Researcher: One target glutamate hydrogen-bonds to three consecutive backbone positions of this nanobody. The target is an XRE family transcriptional regulator from Pseudomonadota.

Target: MRMRSELMMSLDDLIKKKAWTQAEAARHLGITQPRVSELVNGKIQLFSLDQLMTLLARAGYRVEMKVKKIRAQKRAA

Starting nanobody: QVQLQESGGGLVQAGGSLRLSCAASGSVSIRDIMGWYRQAPGKQREFVAISGVVVTIYAGSVKGRFTISRDNAKNTVYLQMNSLEPEDTAVYYCNVSGRNNDYWGQGTQVTVSA

Numbering runs sequentially along each chain, without an antibody scheme. How do the two fit together?

Modeller: Every structure and outcome here is computed, with no assay behind it. That glutamate is the helical E6, which holds CDR2 residues 53 to 55. CDR2 also pairs its backbone with the target's R62, E64 and K66, while CDR3 and framework residues gather around the target's K17.

Researcher: Is T56Y, in CDR2, beneficial, detrimental or neutral?

Modeller: Beneficial, by prediction. The backbone bond to the target's E64 remains, and the ring adds contact with E64 and K66, probably by covering their aliphatic stems. This variant becomes the incumbent, the design to beat.

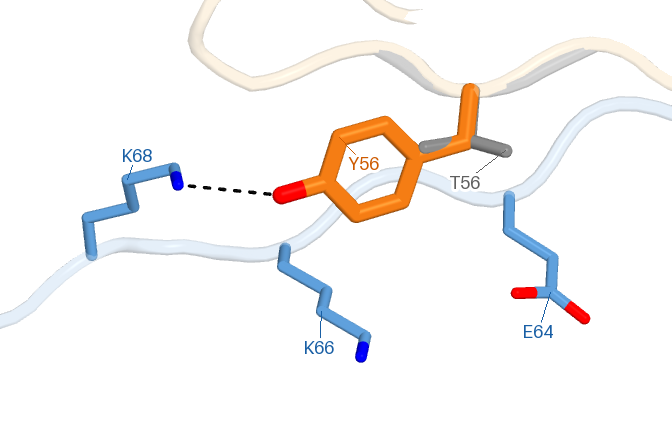
T56Y beside the target's E64, K66 and K68, with the old side chain gray, the new one orange and target residues blue. In every panel, a dashed line is a polar contact in that particular model; only those that persist from model to model count as bonds in the text.

Researcher: After V54F and V55A, how well does it bind?

Modeller: Better, the prediction says. F54 keeps valine's contacts with the target's R2 and M3 and also rests against E6. A55 gives up side-chain contact with E6 and L7, while the binder's S51 and G52 gain hydrogen bonds to the target's K66. Neither replacement can be credited alone, and both carry forward.

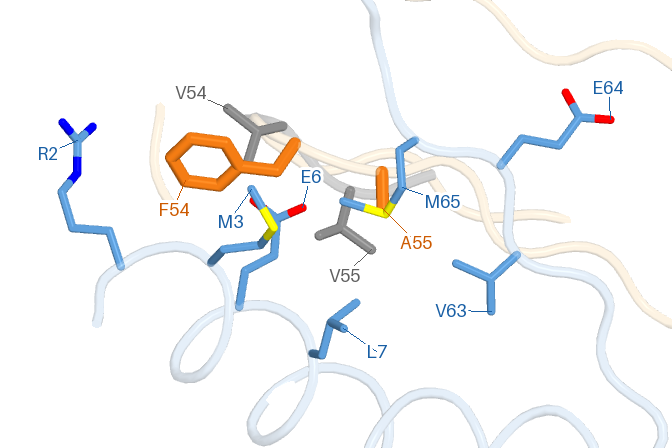
V54F and V55A near the target's R2, M3, E6, L7 and M65.

Researcher: True or false: F54Y with A55S would boost affinity.

Modeller: False; predicted affinity stays about level. Y54 repeats phenylalanine's contacts, and S55 adds a hydrogen bond to the target's E6, perhaps only repaying the cost of taking its hydroxyl out of water. The incumbent stays.

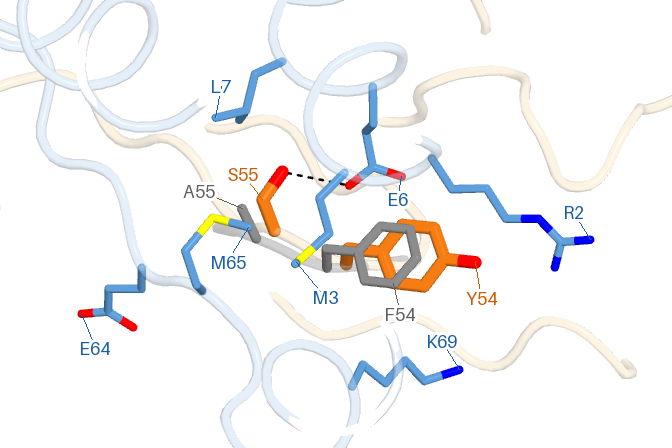
F54Y and A55S near the target's R2, M3, E6 and M65.

Researcher: Is the variant with A55W and Y58I predicted to bind more strongly?

Modeller: No, far more weakly, and it has no reliable pose. Tryptophan may be too bulky beside the target's M65, or isoleucine may poorly replace the ring lying on R62 and E64.

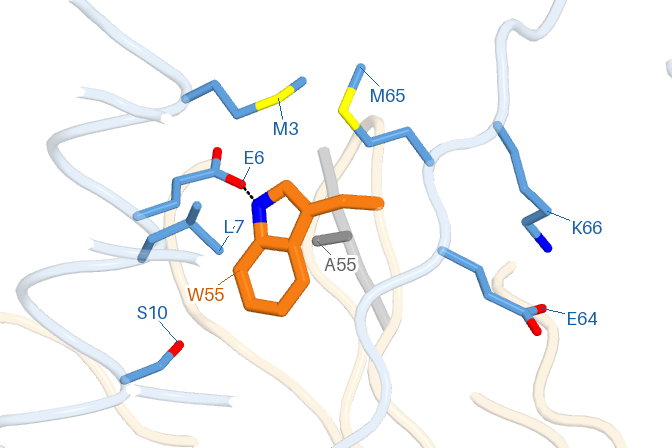
A55W among the target's M3, E6, L7 and M65.

Researcher: What happens to binding with G52A, also in CDR2?

Modeller: It is predicted to fall sharply. The backbone bond to the target's K66 survives, but binder residues 54 and 55 lose theirs to E6. Glycine may allow a loop shape that alanine disfavors.

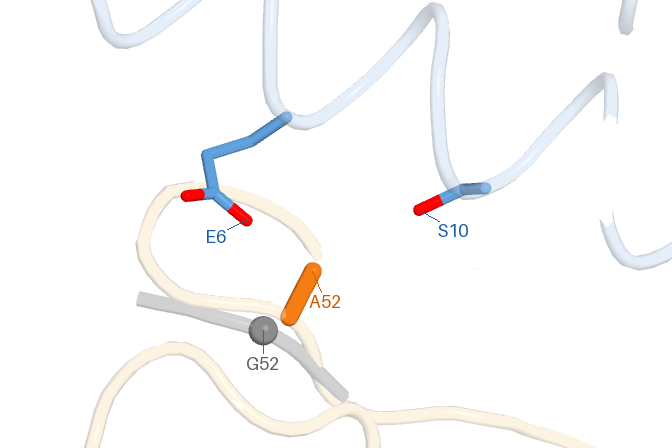
G52A near the target's E6 and S10.

Researcher: Which label suits S51A with I57L?

Modeller: Strongly detrimental, as modelled. Without its hydroxyl, residue 51 releases the target's K66, as does neighboring G52. L57 touches the same target residues as isoleucine, L56, Y61 and V63. The lost bonds are the visible suspect, though leucine's shape may matter too.

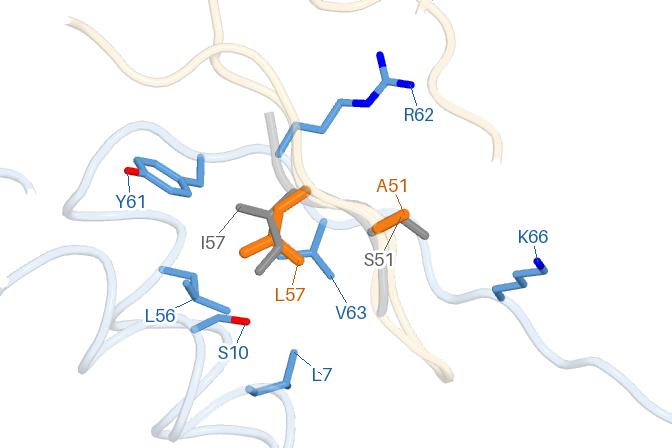
S51A and I57L with the target's L56, Y61, V63 and K66.

Researcher: How well does it bind after V53R and F54V?

Modeller: Less well, by prediction. R53 brings a positive charge close to the target's R2, and V54 no longer reaches that arginine. Repulsion and reduced contact could both contribute.

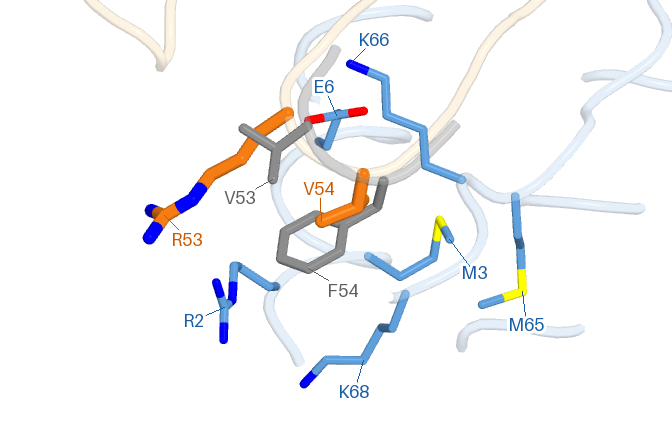
V53R and F54V beside the target's R2, M3 and E6.

Researcher: True or false: A55I would raise affinity.

Modeller: False; computed affinity goes down. Isoleucine contacts the target's E6 and L7 instead of M65, while the binder loses the bond from S51 to K66 and the contact of I57 with V63. Branching close to the backbone may nudge the loop aside.

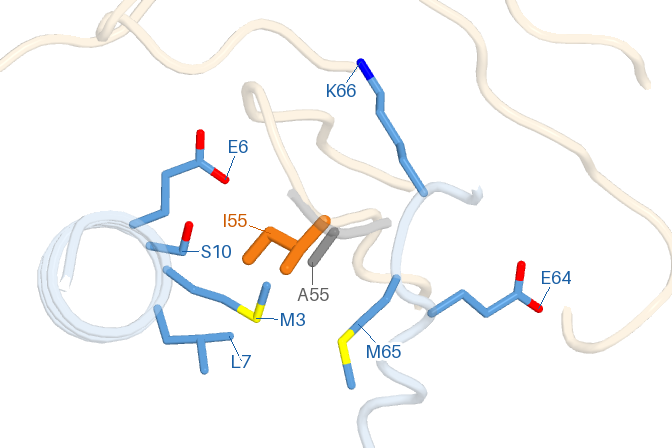
A55I among the target's E6, L7 and M65.

Researcher: Does I33R, in CDR1, together with A55F strengthen binding?

Modeller: Yes, it is predicted to. R33 lies against the target's M9 and S10, as isoleucine did. Where alanine's side chain touched only M65, F55 also reaches M3, E6, L7, L49 and V63. Filling this largely hydrophobic pocket is a plausible cause, though the replacements are not separated. Both enter the incumbent.

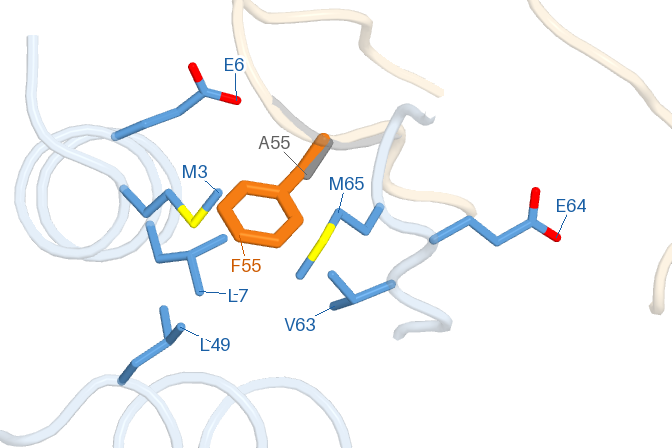
A55F among the target's M3, E6, L7, L49, V63 and M65.

Researcher: What happens with F54Q and I57R?

Modeller: Predicted binding drops steeply, leaving no dependable pose. The ring against the target's R2 and M3 is gone, and a charge replaces the isoleucine against its L56 and Y61. Either could be responsible.

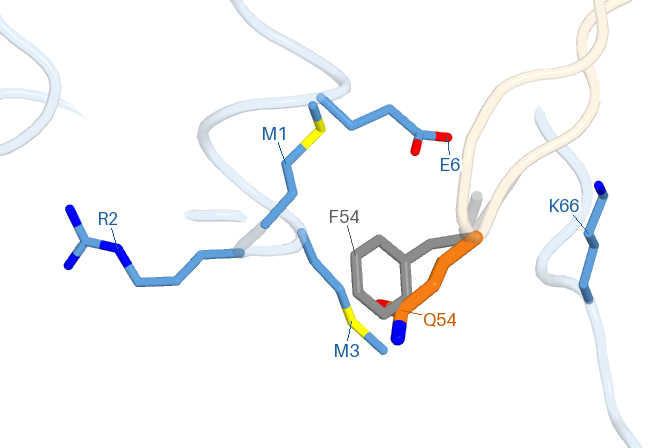
F54Q, laid onto the earlier design's pose, near the target's R2, M3 and E6.

Researcher: How would you label V28I in CDR1 with S97Y in CDR3?

Modeller: Detrimental, in the prediction. Residue 28 has no lasting target contact either way. S97, which in the incumbent hydrogen-bonds to the target's K17, becomes a ring resting on D13.

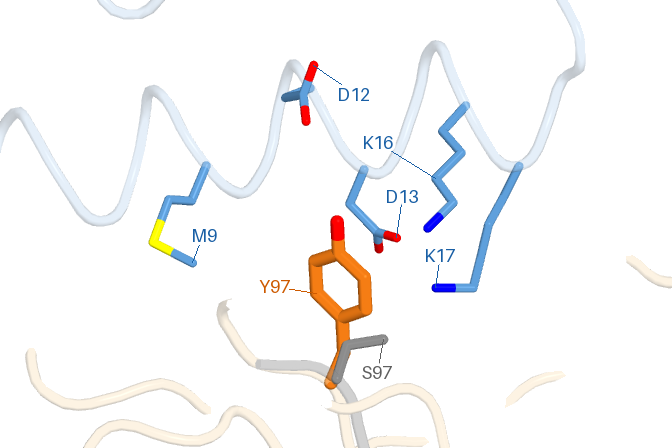
S97Y near the target's D13 and K17.

Researcher: And how well does it bind with S97Y alone?

Modeller: Again less well, as computed, so this replacement suffices for a loss. The bond to the target's K17 goes, and the binder's F47 leaves L14. New hydrogen bonds from the binder's R33 to S10 and Y37 to D13 apparently do not compensate.

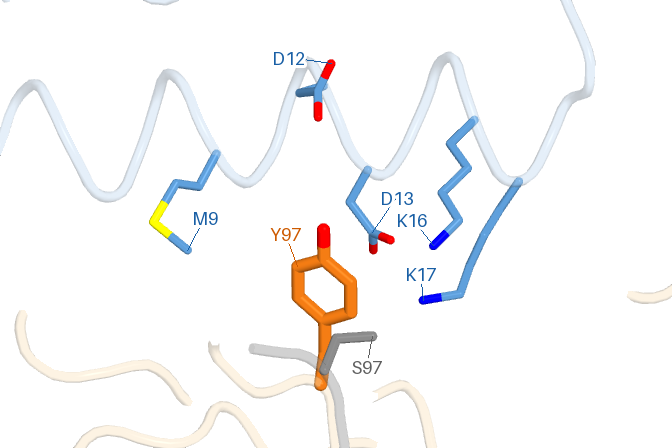
S97Y alone, with the target's M9, D13 and K17.

Researcher: True or false: I57V with S97G would improve affinity.

Modeller: False; modelled affinity falls a long way. The shorter V57 keeps the target's Y61 but misses its L56, and glycine loses the bond to K17. The binder's R33 and F47 also lose packing, so the damage seems spread out.

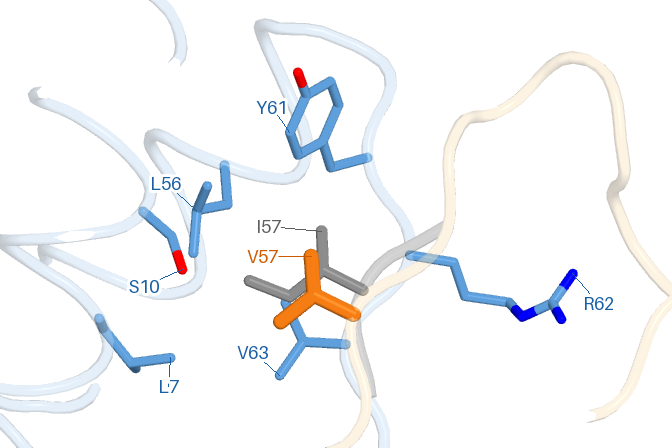
I57V near the target's L56, Y61 and V63.

Researcher: Is F55L with Y56M predicted to bind more strongly?

Modeller: No, more weakly. L55 keeps most of the pocket but falls short of the target's L49, and the binder's N95 releases K17. M56 retains tyrosine's partners, which hints at the shallower filling without proving it.

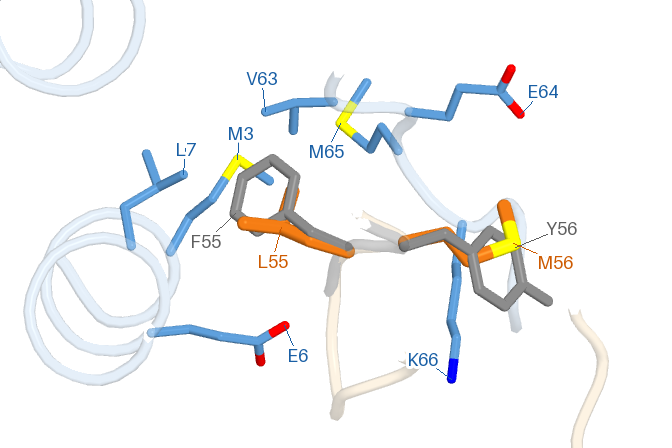
F55L and Y56M near the target's M3, L7, E64, M65 and K66.

Researcher: What happens to binding with F55Y?

Modeller: It is expected to drop sharply. The ring leaves the target's M3, L49 and M65, and Y55 hydrogen-bonds to S10 and the E6 backbone. Binder residues 53 to 55 lose their backbone bonds to E6, and a new salt bridge from R33 to the target's D13 is no rescue. The hydroxyl probably suits this greasy pocket poorly.

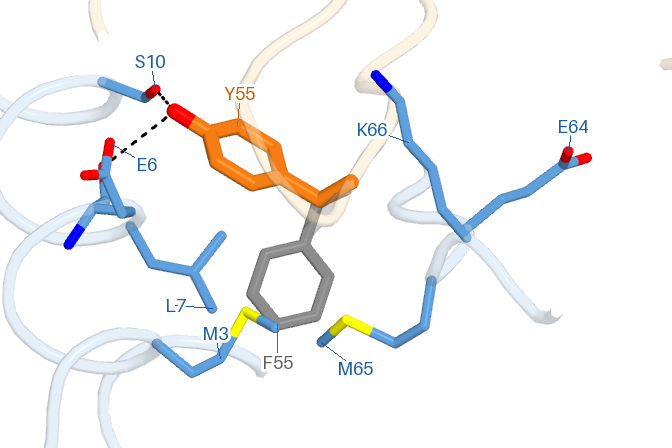
F55Y among the target's M3, E6, L7, S10 and M65.

Researcher: What label goes on G52L with F55Y?

Modeller: Detrimental, by prediction. L52 leans on the target's E6, while Y55 sits in the pocket, bonded to the M3 backbone. The binder's N95 and S97 both release K17. The loss is smaller than with G52A or F55Y alone, so these effects do not simply add, and the contacts leave the reason unclear.

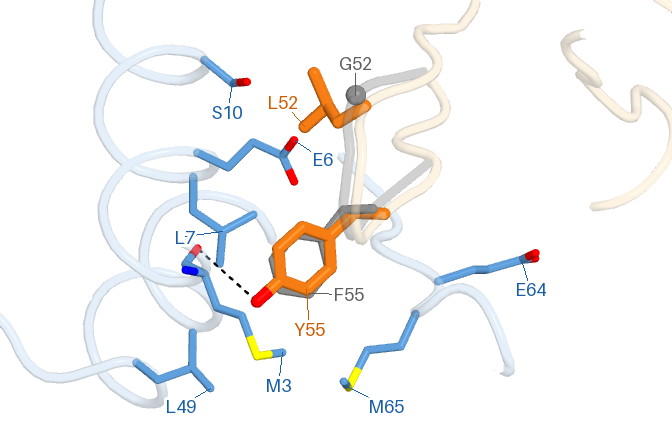
G52L and F55Y near the target's M3, E6, L7 and M65.

Researcher: After R33S and F54V, how well does it bind?

Modeller: The prediction is less well. S33 no longer reaches the target's M9 and S10, and V54 keeps M3 but loses side-chain contact with R2 and E6. Both shrink the contact surface, so either may contribute.

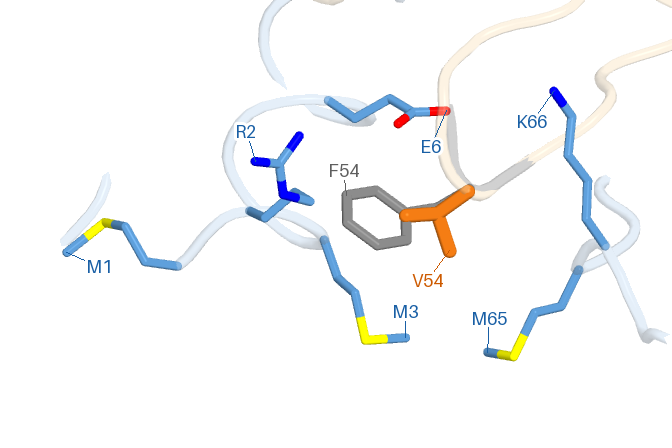
F54V beside the target's R2, M3 and E6.

Researcher: True or false: S51D would boost affinity.

Modeller: False; predicted affinity declines, although a salt bridge replaces the hydrogen bond to the target's K66. The binder's R33 also slips off S10. A carboxylate may cost more to desolvate than the bridge returns.

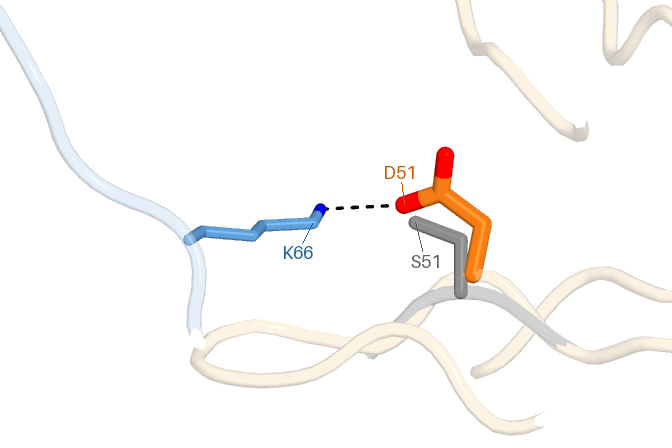
S51D beside the target's K66.

Researcher: Is R33M with S51L expected to bind more strongly?

Modeller: No, much more weakly. M33 keeps the target's M9 and S10 and adds D13, whereas L51 touches K66 without a hydrogen bond. Every variant replacing S51 fares worse, which suggests a role for its small hydroxyl, though R33M may share the blame.

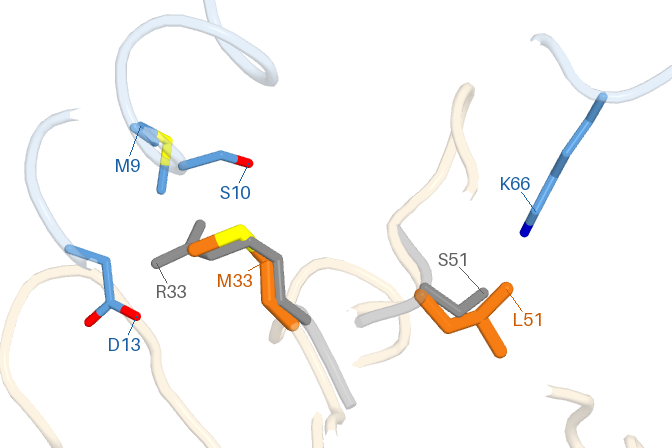
R33M and S51L with the target's M9, S10, D13 and K66.

Researcher: Which design is best overall?

Modeller: The one carrying I33R, V54F, V55F and T56Y, predicted to bind far better than the start, with a confidently modelled interface.

Final sequence: QVQLQESGGGLVQAGGSLRLSCAASGSVSIRDRMGWYRQAPGKQREFVAISGVFFYIYAGSVKGRFTISRDNAKNTVYLQMNSLEPEDTAVYYCNVSGRNNDYWGQGTQVTVSA

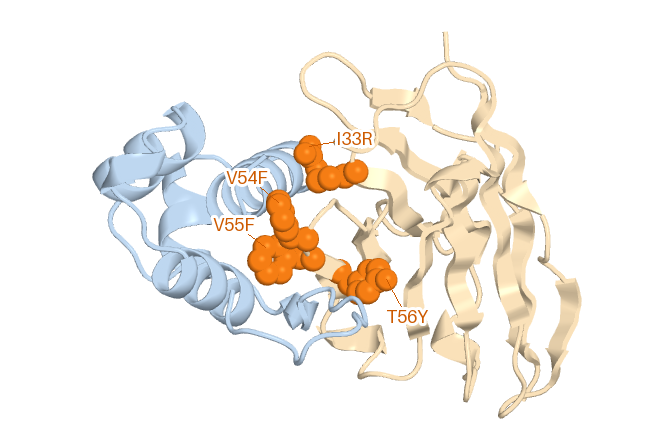
The whole final complex, with the target pale blue, the binder pale orange and side chains that differ from the start as orange spheres.

Researcher: So what does this target want from a binder?

Modeller: The predictions favor a CDR2 that pairs with the target's strand and presents its backbone to E6, supported by the binder's S51 and G52 at K66. They favor aromatic rings at binder positions 54 and 56, phenylalanine at 55 for the hydrophobic pocket, and isoleucine at 57 against the target's L56 and Y61. Beyond CDR2, they favor a side chain at 33 long enough to reach M9 and S10, and the polar N95, S97 and D102 around the target's K17.

They disfavor tyrosine or isoleucine at 55, alanine at 52, aspartate at 51 and tyrosine at 97. Paired replacements also caution against tryptophan at 55, arginine at 53 or 57, and shrinking 54. A new hydrogen bond or salt bridge does not by itself improve predicted binding.